Q: The target is a transcriptional repressor from Actinomycetota, possibly just one domain of it: MRTHEQPATDSDLADTLHARGQRATSQRLILYRALRELDRHATADELLRASAERLPNLSLPTVYATLELFEELGLVRRVAVEAGPALWDPRVDPHQHFACRSCGRVIDLDVPARAGTAMAVARAAGHAPDSAQVVVVGLCRDCAHGPADV

The starting minibinder is: GRIEVKERKRDSKGREYDFDFVVYVDDPNAEVSVSIEEADDPDNPYWYVMIKKRVGGVEWTFMFKIKKEPN

Backbone model:
Amino acid sequence: MRTHEQPATDSDLADTLHARGQRATSQRLILYRALRELDRHATADELLRASAERLPNLSLPTVYATLELFEELGLVRRVAVEAGPALWDPRVDPHQHFACRSCGRVIDLDVPARAGTAMAVARAAGHAPDSAQVVVVGLCRDCAHGPADV
Amino acid sequence: GRIEVKERKRDSKGREYDFDFVVYVDDPNAEVSVSIEEADDPDNPYWYVMIKKRVGGVEWTFMFKIKKEPN
């Protein structure tokens, strides 16, 4: 079974960082592990709180800067949501999201939506796109139907 | 509502920067605070603007960055 090339250990992450000219500081190793252990989308603030026992003096700007570095290196994905702060996803394989405009819930879509057309159109227009994301916005099942008819 | 942010800050290398901008707040019940901080790495070339919005018991932190460029 083919898996994506995500670092599995601190040593793997350190090698990835060094290969890209980056220092493998303890903060970076701990933050990446914490994000992977959460195993879901997280805000920078949620990651800071999850890391607080291991890194009690860590600042929110430093967490954000570290997440941006990880994004640049392909280790995490940024999920832009309309109604809240950015979510950071340690899952880098293609997947998409549904955002409920009523309750604010963000739901993983297991059926891939295609972002490749947007990338191709941007390239044809002469741009150099880095990525594309699809977020489907609407009402989630609960908000669309209210209390269920039984 | 609006919040004027007018601050002078010194970075970790002793350089001074002036900030003069406005944050617009649509929700009159929201408590909003703005802070401007550095990351820990002195080679990081950004200021980080943190906007904390609290409505009821829920707090949101929005963050964006401003590249450090002297005038």

A: Every structure and binding outcome here is a computer prediction, not a measurement.

Q: With valine in place of the binder's Ala39 and arginine in place of its Tyr48, would it lose grip on the target?

A: Yes, its predicted grip loosens greatly, leaving no reliable pose. Ala39 rested on the target's Pro61, and Tyr48 covered Pro61, Tyr64 and Ala65. A charged side chain may suit that largely nonpolar patch poorly, but either change could be responsible.

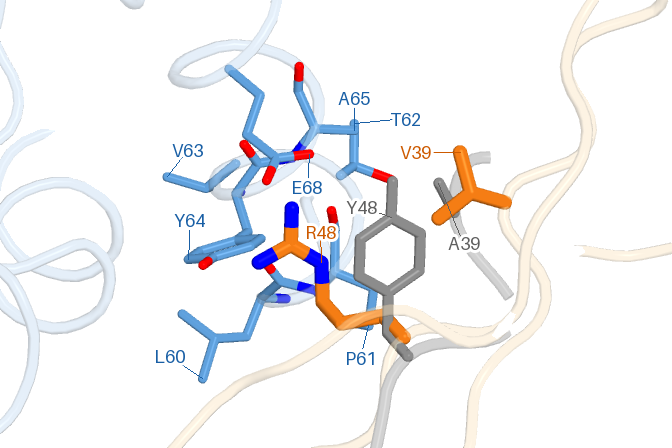
Valine at 39 and arginine at 48, overlaid on the earlier pose near the target's Pro61, Tyr64 and Ala65, with old side chains gray, new ones orange and target residues blue. Each close-up shows one of several predicted models, with close polar atoms joined by dashes; only those that persist from model to model count as bonds in the text.

Q: Does alanine in place of the binder's Glu37 improve affinity?

A: Yes, predicted affinity improves, and the change is kept. Both side chains at this strand position only graze the target's Pro61, so the contacts don't explain the gain.

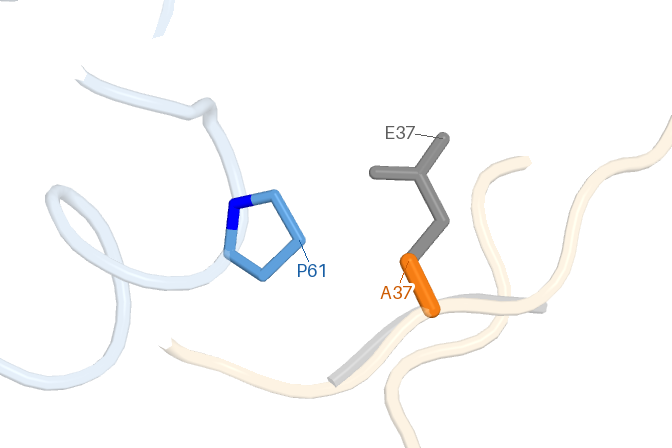
Alanine in place of Glu37, beside the target's Pro61.

Q: Which binds more tightly, the running best or a variant with serine in place of Asp41 and tryptophan in place of Met63?

A: The running best, by prediction. Met63 lay against the target's Leu60 and Tyr64, while tryptophan meets Tyr64 and Glu68. Binder position 41 has little contact either way, but the neighboring Asp40 loses its hydrogen bonds to the target's Gln27 and Thr62. The two changes can't be separated here.

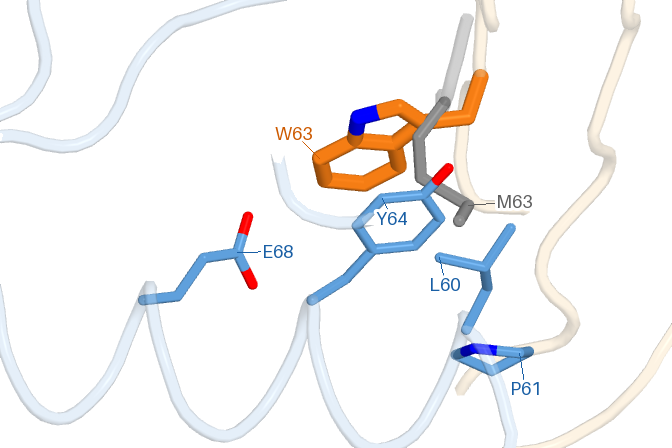
Tryptophan in place of Met63, with the target's Leu60, Tyr64 and Glu68.

Q: In the model, does aspartate in place of the binder's Met63 tighten or loosen the complex?

A: It loosens the modelled complex drastically, and no dependable pose emerges. A short, charged side chain probably cannot replace methionine's greasy contact with the target's Leu60 and Tyr64.

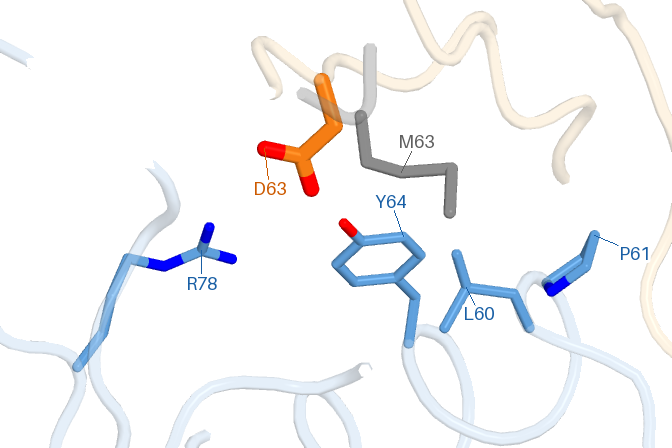
Aspartate in place of Met63, with the target's Leu60, Tyr64 and Arg78.

Q: Is glutamate in place of the binder's Lys65 an improvement?

A: No, it's a large predicted step backward, with no trustworthy pose. Lysine formed a salt bridge with the target's Glu68, and reversing its charge likely turns attraction into repulsion.

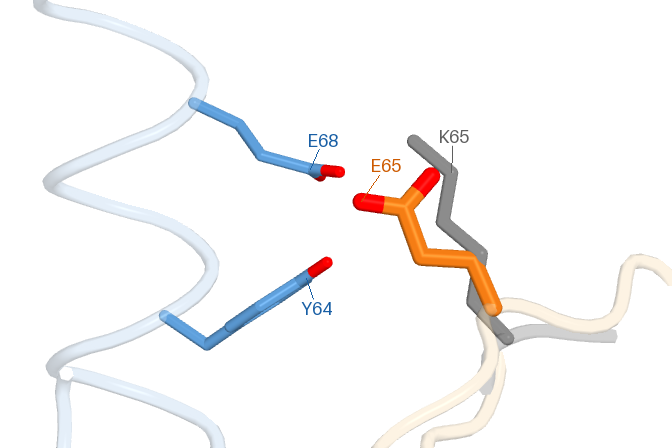
Glutamate in place of Lys65, overlaid on the earlier pose by the target's Tyr64 and Glu68.

Q: Is glutamine in place of the binder's Trp60 an upgrade?

A: Yes, a predicted upgrade, and it carries forward. Both residues lean on Pro85 in a target loop. The large ring seems unnecessary there, though that shared contact doesn't reveal why glutamine does better.

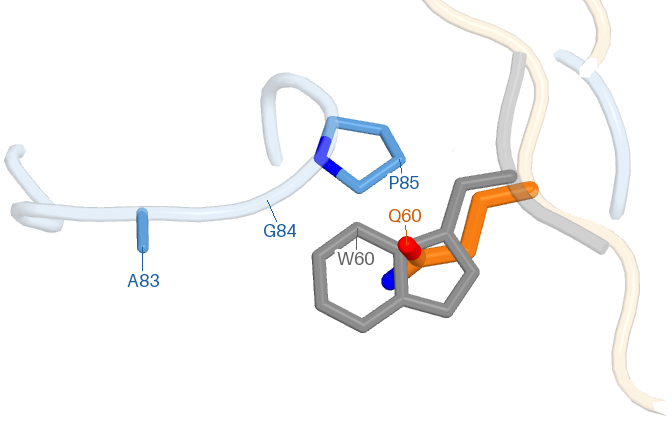
Glutamine in place of Trp60, beside the target's Ala83, Gly84 and Pro85.

Q: With phenylalanine in place of Tyr48, would the binder lose grip?

A: Yes, its computed grip loosens. The ring still sits on the target's Pro61 and Tyr64, but the binder's Asp40 loses a hydrogen bond to the target's Gln27. Only a hydroxyl is removed, so that group appears to matter, perhaps by helping position the binder.

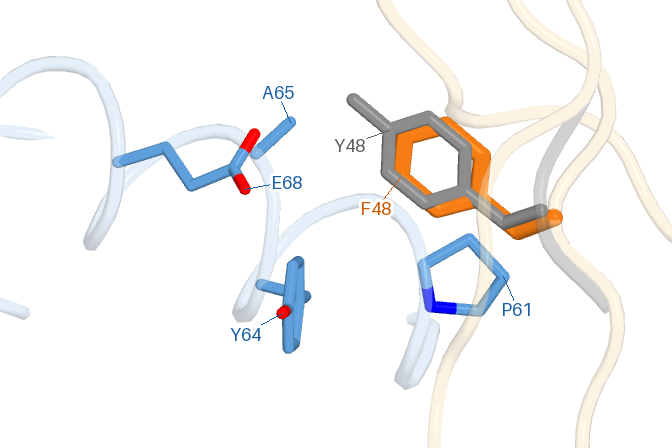
Phenylalanine in place of Tyr48, with the target's Pro61, Tyr64 and Glu68.

Q: Does aspartate in place of the binder's Ala39 raise affinity?

A: No, predicted affinity drops. Alanine touched just Pro61 on the target, whereas aspartate also reaches Thr62 and Ala65. Pressing a charge against that helix may cost more than the added contact repays.

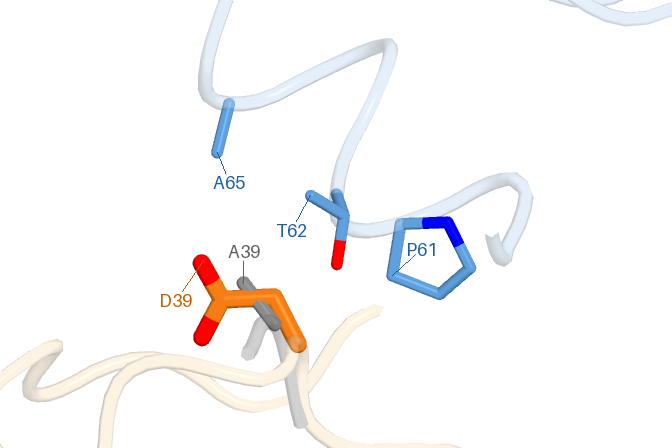
Aspartate in place of Ala39, with the target's Pro61, Thr62 and Ala65.

Q: Compare tyrosine in place of the binder's Phe62 with the running best: which holds tighter?

A: Neither; they look about equivalent in the predictions, so phenylalanine stays. Both rings lie on the target's Gly84 and Pro85, and the hydroxyl finds no new partner.

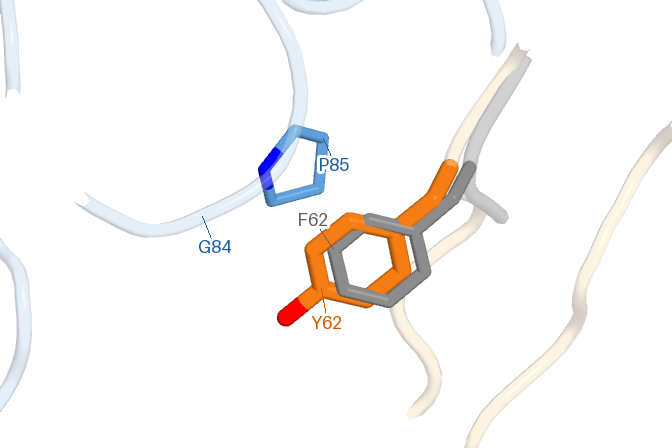
Tyrosine in place of Phe62, beside the target's Gly84 and Pro85.

Q: Do serine in place of the binder's Ala39 and arginine in place of its Lys65 tighten or loosen the complex?

A: They loosen the modelled complex. Arginine preserves the salt bridge to the target's Glu68, while position 39 shifts from the target's Pro61 to Thr62. That shift is a plausible cause, though neither change is isolated.

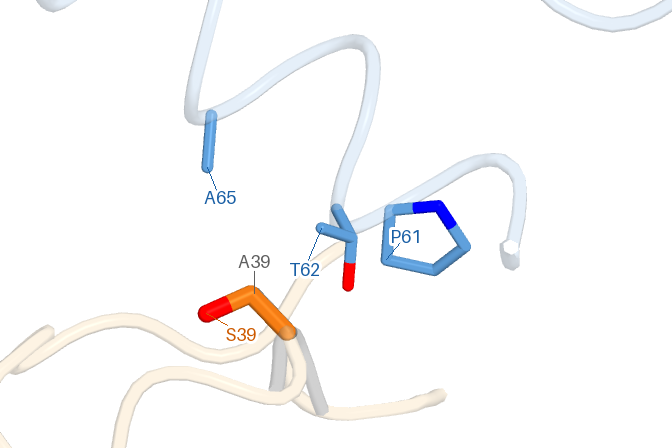
Serine in place of Ala39, with the target's Pro61, Thr62 and Ala65.

Q: Is a variant with proline in place of Ala39 and tyrosine in place of Phe62 an improvement?

A: No, it's a predicted step backward. Proline trades the target's Pro61 for Thr62 and Ala65, and the binder's Asp40 loses hydrogen bonds to Gln27 and Thr62, although its Tyr48 gains one to Glu68. The binder's Tyr62 keeps the same contacts and was about neutral alone, so proline is the likelier cause.

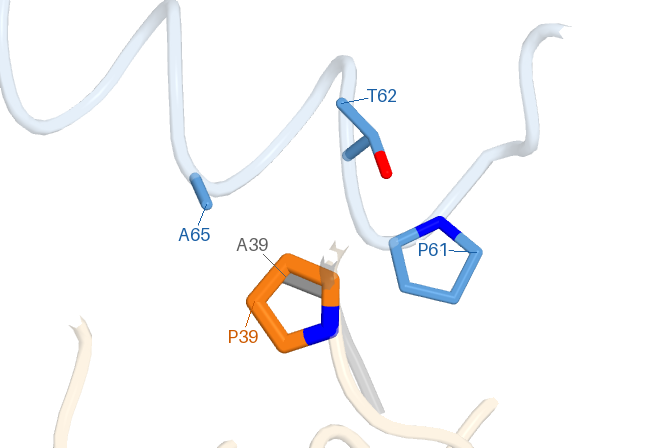
Proline in place of Ala39, with the target's Pro61, Thr62 and Ala65.

Q: Is histidine in place of the binder's Tyr48, with asparagine in place of its Lys65, an upgrade?

A: No, a severe predicted downgrade, without a convincing pose. Histidine offers a smaller, more polar ring to the target's Pro61 and Tyr64, and neutral asparagine cannot form a salt bridge with Glu68. Either could contribute.

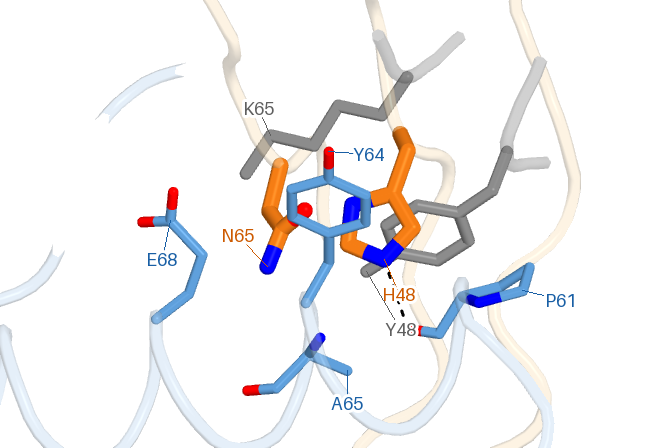
Histidine at 48 and asparagine at 65, with the target's Pro61, Tyr64 and Glu68.

Q: With tyrosine in place of Met63, would the binder lose grip?

A: No, its predicted grip tightens, and this becomes the running best. Tyrosine gives up the target's Leu60, stays on Tyr64, and both touches and hydrogen-bonds to Glu68. The binder's Tyr48 also picks up the target's Ala65, and its Met50 picks up Tyr64. Tryptophan reached the same two residues without that hydrogen bond, so a ring with a well-placed hydroxyl may be what helps.

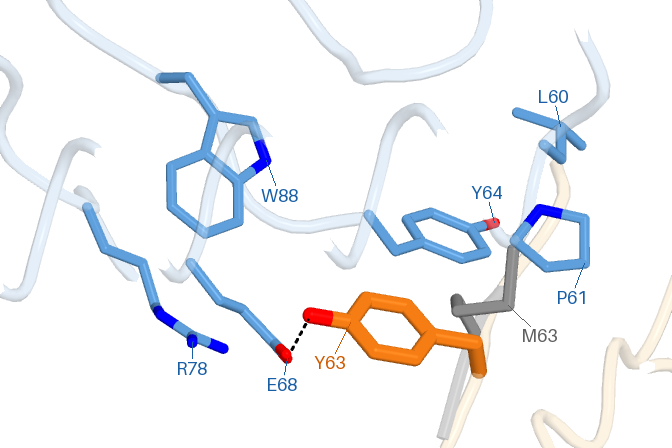
Tyrosine in place of Met63, with the target's Leu60, Tyr64 and Glu68.

Q: Does glycine in place of the binder's Ala37 improve affinity?

A: No, predicted affinity is roughly steady, and alanine stays. Both merely brush the target's Pro61. The binder's Asp40 loses hydrogen bonds to the target's Gln27 and Thr62, which suggests these are not essential.

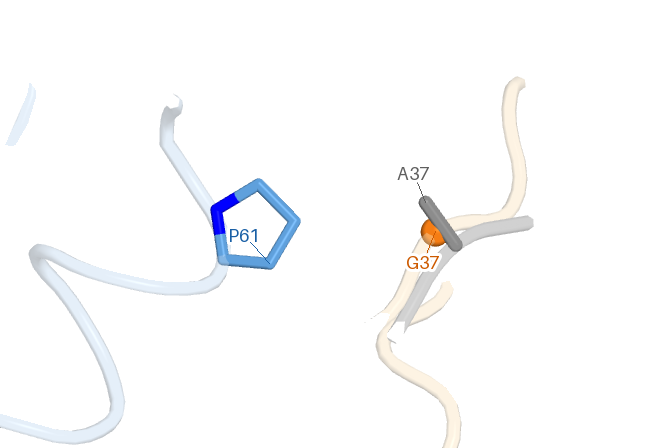
Glycine in place of Ala37, beside the target's Pro61.

Q: Which binds more tightly, the running best or a variant with leucine in place of Glu16?

A: The running best is predicted to. Neither residue at 16 makes lasting contact with the target. The binder's Asp40 exchanges its bonds to the target's Gln27 and Thr62 for a backbone bond to Gln27, and its Asp43 gains a salt bridge to Arg23. None of this clearly explains the drop.

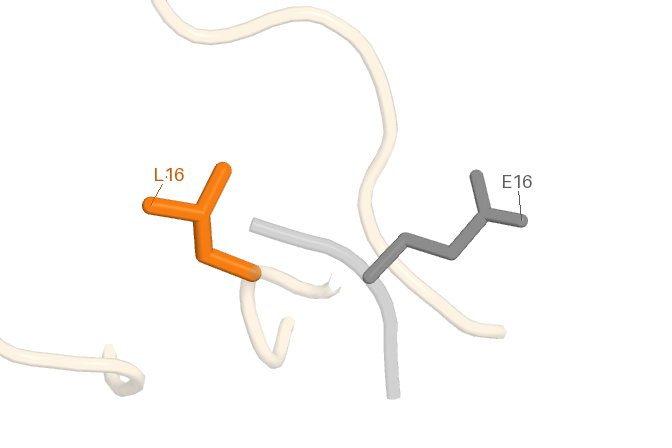
Leucine in place of Glu16, with the old binder overlaid on the new pose and no target residue close enough to draw.

Q: Do glutamate in place of the binder's Gly1 and arginine in place of its Glu38 tighten or loosen the complex?

A: They tighten the modelled complex, and both are kept. Position 1 has no persistent target contact, and 38 only skims the target's Pro61, before and after. The binder's Asp43 gains a salt bridge to the target's Arg23 and its Tyr48 a hydrogen bond to Glu68, while its Asp40 loses bonds to Gln27 and Thr62. The benefit seems indirect, and neither change can be credited alone.

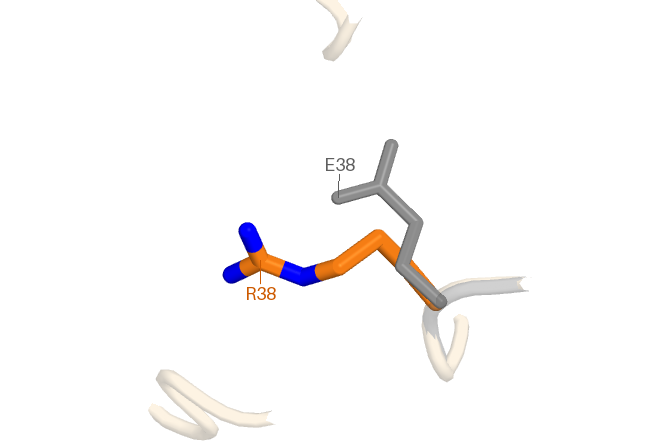
Arginine in place of Glu38, with no target residue close enough to draw.

Q: Is serine in place of the binder's Asp41, on its own, an improvement?

A: No, it's a predicted step backward. Aspartate now forms a salt bridge with the target's Arg28, whereas serine hardly reaches Arg28 or Ala65. The bridge from the binder's Asp43 to the target's Arg23 also disappears, suggesting that this loop benefits from its negative charge.

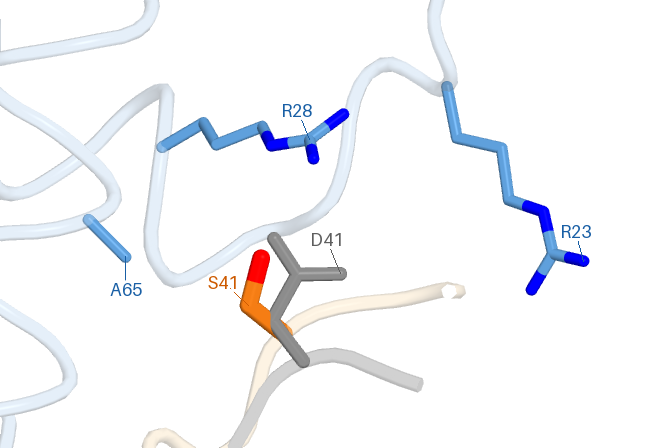
Serine in place of Asp41, with the target's Arg23, Arg28 and Ala65.

Q: Which design is best overall?

A: The one carrying Glu1, Ala37, Arg38, Gln60 and Tyr63. It has a confidently modelled interface and is predicted to bind far better than the start.

Its sequence is: ERIEVKERKRDSKGREYDFDFVVYVDDPNAEVSVSIARADDPDNPYWYVMIKKRVGGVEQTFYFKIKKEPN

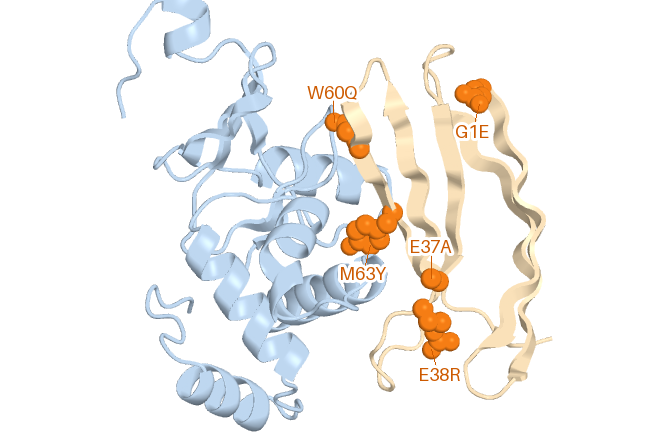
The final complex, with the target pale blue, the binder pale orange and side chains that differ from the start as orange spheres.

Q: What does this target want from a binder?

A: The predictions favor covering the target's helical Leu60, Pro61, Tyr64 and Ala65 with the binder's Tyr48, Met50 and Tyr63, plus a small alanine at 39. The target's Glu68 takes hydrogen bonds from both tyrosines and a salt bridge from the binder's Lys65. Across from the target's Arg28 and Arg23, the favored loop is acidic, with Asp41 and Asp43, while the backbone of the binder's Asp40 bonds to the target's Gln27 and Thr62.

Against the target's Gly84 and Pro85, either phenylalanine or tyrosine serves at binder position 62, and glutamine is preferred to tryptophan at 60. The predictions argue against acidic residues at binder positions 63 and 65, anything larger than alanine at 39, replacing Tyr48, and removing the charge at 41.